User: A lone tryptophan sits in a largely helical site on this MarR family transcriptional regulator from Actinomycetes. What makes a minibinder suit that surface?

Target: MSSARGTSGVRADLAVEAAAIHVDRSALSVLLSLHTADRPLRIGEIAARMQVVGPHVTRQVNELERRGLVVRVTDPDDQRARLIEATPDSAKATERYIGAIIDWLADALADDITTRLTALDDEPPTASSG

Starting 75-residue binder: QAKAILEEPYEALGPLNADLIAKEALKALKEIAKEKGTSEKTKKIVEEYIEEIKEFLKENASEEQVKEFEKALKN

Reply: Every structure and binding outcome here is a model's prediction, not a measurement. Each round makes substitutions in the binder and is compared with the template, the best design so far.

User: The first round is p.Leu13Tyr. In binder helix 1, Leu13 rests against the target's Tyr97, Ile98 and Ile101.

Reply: Predicted binding is weaker. Tyrosine keeps the target's Tyr97 but leaves both isoleucines, reaching Leu14 and hydrogen-bonding to the Ala15 backbone. The ring probably fits this hydrophobic patch poorly.

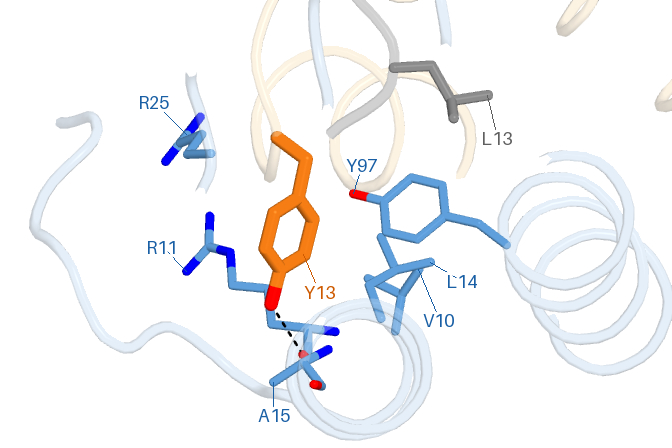
The p.Leu13Tyr site near target Leu14, Ala15 and Tyr97, old binder overlaid on the new pose, with the old side chain gray, the new orange and target residues blue. Each close-up shows one of several predicted models, with close polar atoms joined by dashes; some don't hold up in repeat predictions, and the text doesn't count them.

User: What about p.Leu20Ser + p.Leu29Gln? These helix 2 leucines graze the target's Ile98 and Ile113, respectively.

Reply: The pair is expected to hurt. Ser20 makes no lasting contact, and although Gln29 lies against the target's Ile113, binder Lys36 loses its hydrogen bond to Thr114. Polar groups may suit these greasy surroundings badly, but either substitution could be responsible.

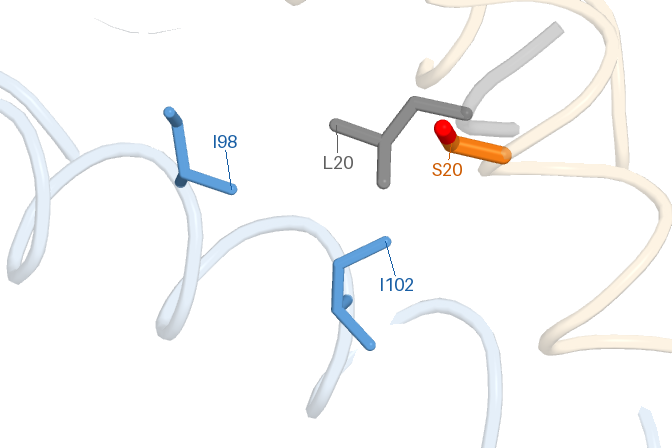
The p.Leu20Ser site beside target Ile98 and Ile102.

User: Next is p.Leu13Ala + p.Ile45Val. Leu13 covers its hydrophobic patch, while Ile45, in helix 3, meets the target's Ile113, Arg116, Leu117 and Leu120.

Reply: Predicted affinity decreases. Alanine only brushes the target's Leu32 and Ile101, and valine retains just Arg116 and Leu117. Both shorter side chains bury less surface, which plausibly explains the loss.

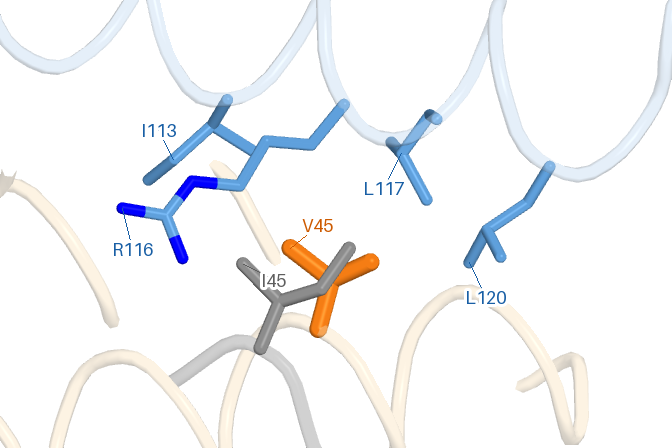
The p.Ile45Val site with target Ile113, Arg116, Leu117 and Leu120.

User: And p.Ala12Leu? The binder's Ala12, in helix 1, touches target Ile101 and makes a backbone hydrogen bond to Tyr97.

Reply: This is predicted to be neutral, so the template stays. Leucine makes the same two contacts, its extra carbons apparently finding nothing more to grip.

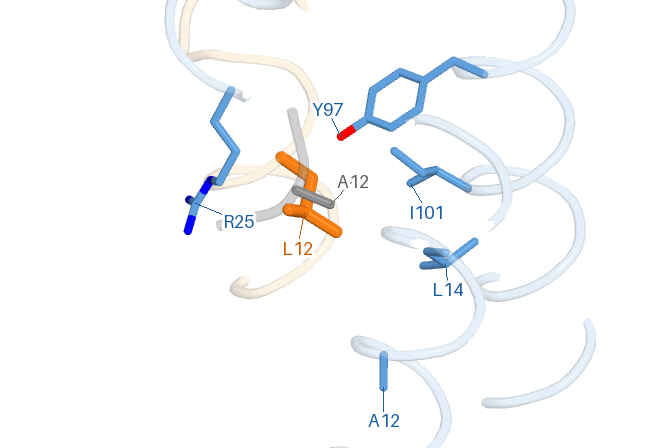
The p.Ala12Leu site near target Tyr97 and Ile101.

User: How does p.Leu29Phe + p.Lys41Arg fare? Leu29 skims the target's Ile113, and Lys41, in helix 3, lies on Leu120 and forms a salt bridge with Asp121.

Reply: The design is less likely to bind, by the model. Phe29 presses on the target's Ile113 and Arg41 keeps Leu120, but the salt bridge disappears, as does the bond from binder Lys36 to target Thr114. The ring may nudge helix 2, though this round cannot separate the substitutions.

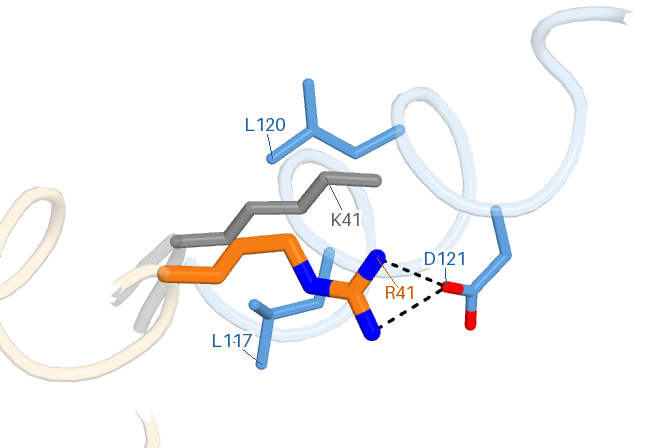
The p.Lys41Arg site with target Leu117, Leu120 and Asp121.

User: Consider p.Ile21Val + p.Thr42Arg. Ile21 in helix 2 has only glancing contact with target Leu105, as does Thr42 in helix 3 with Leu117.

Reply: Together they are predicted to be deleterious. Val21 remains marginal, while Arg42 settles on the target's Leu117 and binder Lys36 loses contact with it. Arginine may be displacing a useful neighbor.

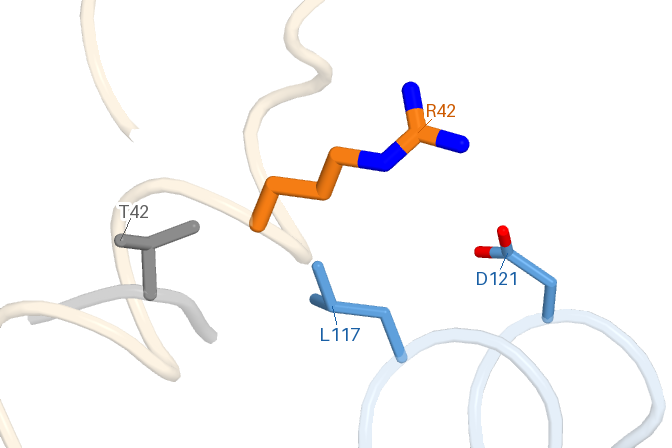
The p.Thr42Arg site near target Leu117 and Asp121.

User: What happens with p.Glu8Asn + p.Glu24Val? Glu8 in helix 1 leans on the target's Ser8 and that tryptophan, Trp104. Glu24 in helix 2 lies against Ile102.

Reply: Predicted binding is far weaker. The model cannot place the binder reliably, so there are no contacts to explain why. Both substitutions shorten a side chain and remove a negative charge, and either could matter.

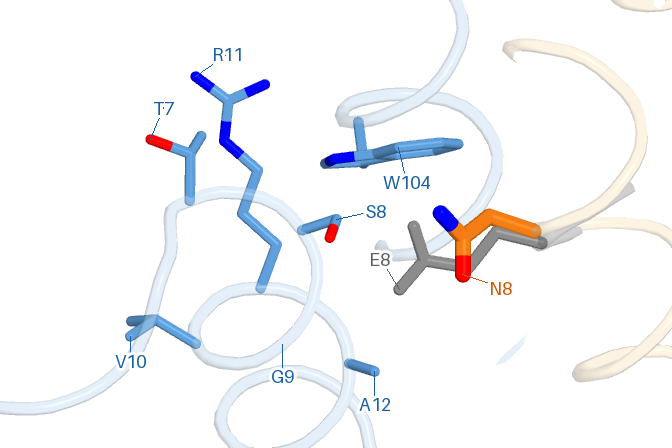
The p.Glu8Asn site with target Ser8, Arg11 and Trp104.

User: Now p.Ile21Val + p.Ile32Tyr. Ile21 is at the fringe of target Leu105, and Ile32, in helix 2, nestles against Leu109, Ala110 and Ile113.

Reply: Predicted affinity is about unchanged, and neither is kept. Tyr32 covers the target's Ala110, Ile113 and Leu117 and hydrogen-bonds to Thr114, while binder Lys36 loses those last two partners. It looks like an even trade. Val21 still makes little contact, and its presence here points suspicion at Arg42 in the earlier pair.

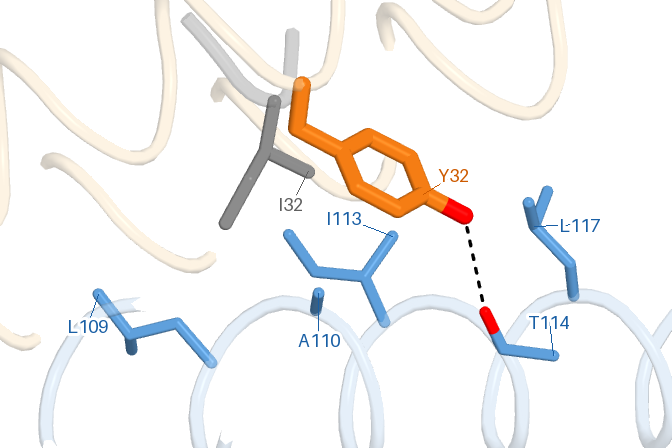
The p.Ile32Tyr site with target Leu109, Ala110, Ile113, Thr114 and Leu117.

User: What of p.Leu13Asn, replacing the leucine on the target's Tyr97, Ile98 and Ile101?

Reply: It is expected to hurt. Asparagine hydrogen-bonds to the target's Tyr97 but gives up the hydrophobic packing, and binder Ala12 loses both its contacts. With tyrosine and alanine, this suggests the patch prefers a medium-sized nonpolar side chain.

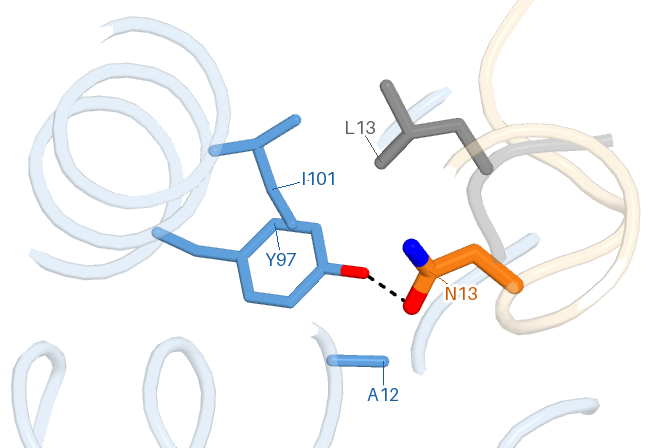
The p.Leu13Asn site near target Tyr97 and Ile101, old binder overlaid on the new pose.

User: And p.Leu20Ala alone, where leucine lightly touches the target's Ile98?

Reply: Predicted affinity falls. Alanine has no stable target contact, and binder Asn17 loses its hydrogen bond to target Thr36. Bulk at position 20 seems to support this part of the interface, consistent with the serine round.

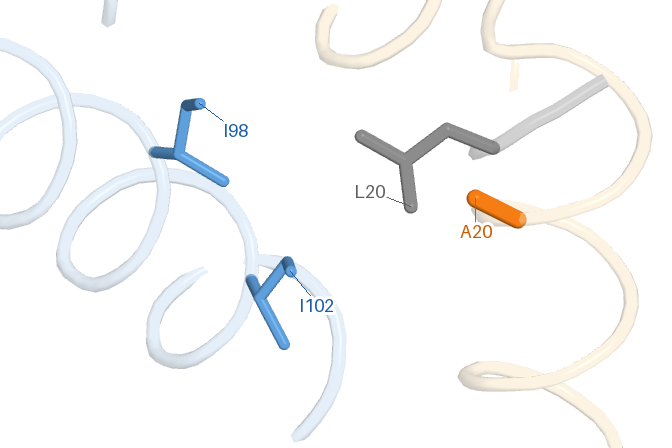
The p.Leu20Ala site beside target Ile98 and Ile102.

User: What does p.Lys41Arg do by itself? The lysine contacts the target's Leu120 and pairs with Asp121.

Reply: Predicted binding is much the same, so lysine stays. Arginine preserves both interactions and adds a hydrogen bond to the target's Leu120 backbone. Either positive side chain seems to serve, which makes Phe29 the likelier liability in the earlier pair.

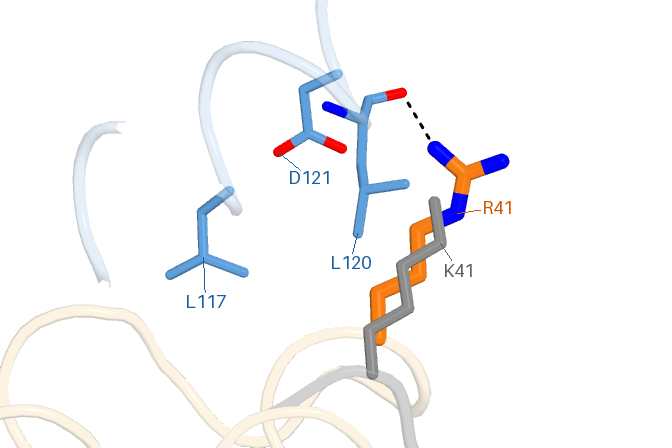
The p.Lys41Arg site alongside target Leu120 and Asp121.

User: Next comes p.Glu11Trp + p.Leu13Tyr. Glu11, in helix 1, has a backbone hydrogen bond to target Arg25, and Leu13 sits on Tyr97, Ile98 and Ile101.

Reply: The design is much less likely to bind, by the model. Trp11 only grazes the target's Arg25. Tyr13 again leaves the isoleucines, contacting the target's Leu14, Ala15, Ala18, Leu28 and Tyr97. The predicted loss exceeds that of tyrosine alone, so tryptophan probably compounds a poor fit.

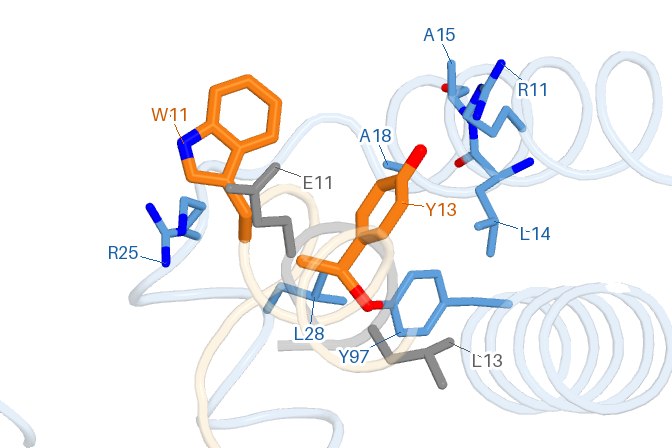
The p.Glu11Trp + p.Leu13Tyr sites with target Leu14, Ala15, Arg25 and Tyr97, old binder overlaid on the new pose.

User: How about p.Leu16Glu? Leu16, in helix 2, rests against the target's Arg49.

Reply: Predicted binding is stronger, and this becomes the template. Glutamate keeps the contact with the target's Arg49, adds a salt bridge to it and reaches Thr36. The likely gain comes from complementing a positive charge that leucine could only lie beside.

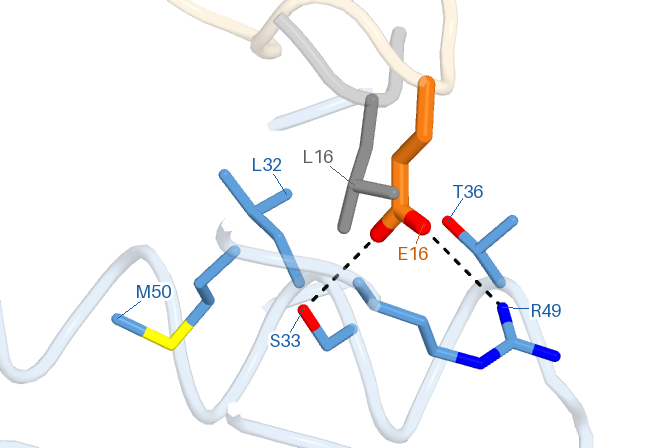
The p.Leu16Glu site with target Thr36 and Arg49.

User: Then p.Pro9Thr + p.Glu48Asp. Pro9, in helix 1, fits against the target's Ile101, Trp104 and Leu105. Glu48, in helix 3, forms a salt bridge with Arg116.

Reply: The pair is predicted to be neutral and is not carried forward. Asp48 maintains the bridge, presumably because the charge is conserved. Thr9 holds only the target's Leu105, and the contacts do not explain why that costs so little.

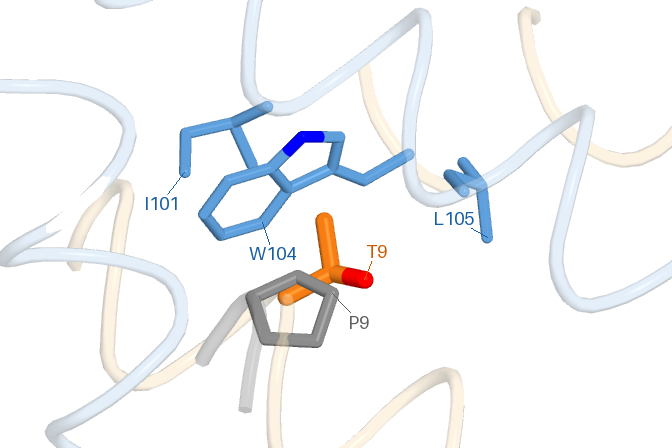
The p.Pro9Thr site with target Ile101, Trp104 and Leu105.

User: And p.Glu24Gln, where glutamate lies along the target's Ile102?

Reply: Predicted affinity hardly moves, leaving the template as it is. Glutamine makes the same contact, so the charge here appears dispensable. The earlier large loss may instead reflect valine's shape, the change at binder position 8, or both.

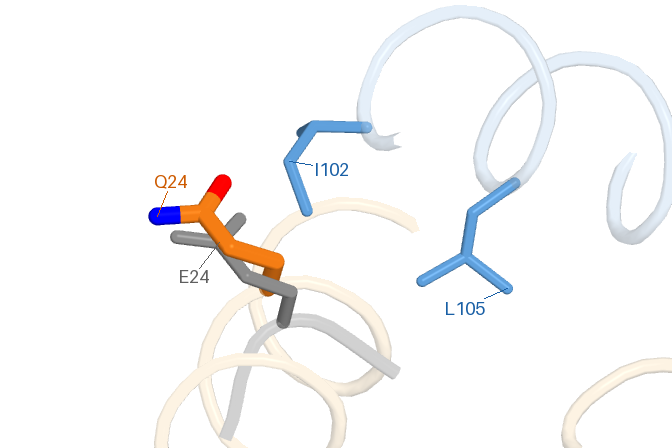
The p.Glu24Gln site near target Ile102 and Leu105.

User: What about p.Asn17Tyr + p.Leu20Tyr? In helix 2, Asn17 hydrogen-bonds to the target's Thr36, and Leu20 brushes Ile98 and Ile102.

Reply: This is expected to help, and it becomes the template. Tyr17 lies against the target's Leu32 and Ile98 and hydrogen-bonds to His35, Thr36 and the Leu32 backbone. Tyr20 now sits firmly on Ile98 and Ile102. The rings probably fill space left open before, though neither can be credited alone.

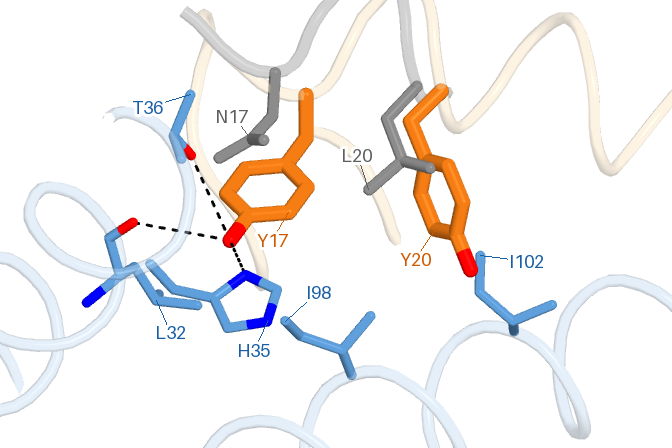
The p.Asn17Tyr + p.Leu20Tyr sites with target Leu32, His35, Thr36, Ile98 and Ile102.

User: Which design is best overall?

Reply: The one carrying p.Leu16Glu + p.Asn17Tyr + p.Leu20Tyr. Its predicted binding is far stronger than the starting design's, and the model is confident in its interface.

Final binder: QAKAILEEPYEALGPEYADYIAKEALKALKEIAKEKGTSEKTKKIVEEYIEEIKEFLKENASEEQVKEFEKALKN

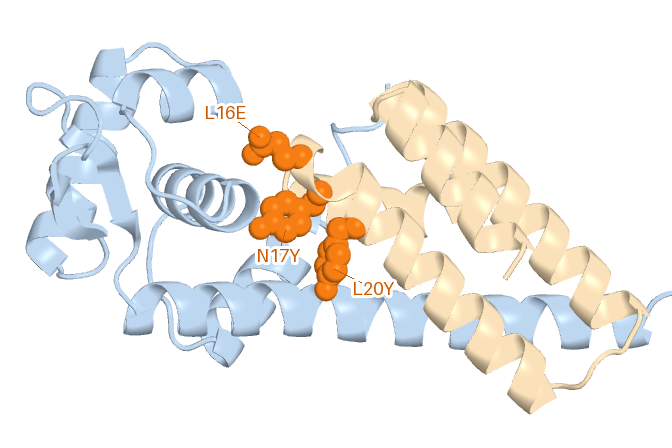
The whole final complex, target pale blue and binder pale orange, with the side chains of p.Leu16Glu + p.Asn17Tyr + p.Leu20Tyr as orange spheres.

User: So what does this target want from a binder?

Reply: The predictions favor covering the target's hydrophobic stretch from Tyr97 to Leu120, with matched charges at its edges. Binder Leu13 suits Tyr97, Ile98 and Ile101, while Ile32 and Ile45 cover the region around Ile113. In helix 2, the model favors an acid at position 16 facing target Arg49, and tyrosines together at 17 and 20, supplying packing and hydrogen bonds. The modelled interface also uses a positive side chain at binder position 41 for target Asp121, and an acid at 48 for Arg116.

The predictions argue against aromatic, tiny or polar replacements for binder Leu13, and against small residues at 20. On less certain evidence from paired substitutions, they also discourage tryptophan at 11, phenylalanine at 29, arginine at 42, and shortening Glu8 and Glu24 together.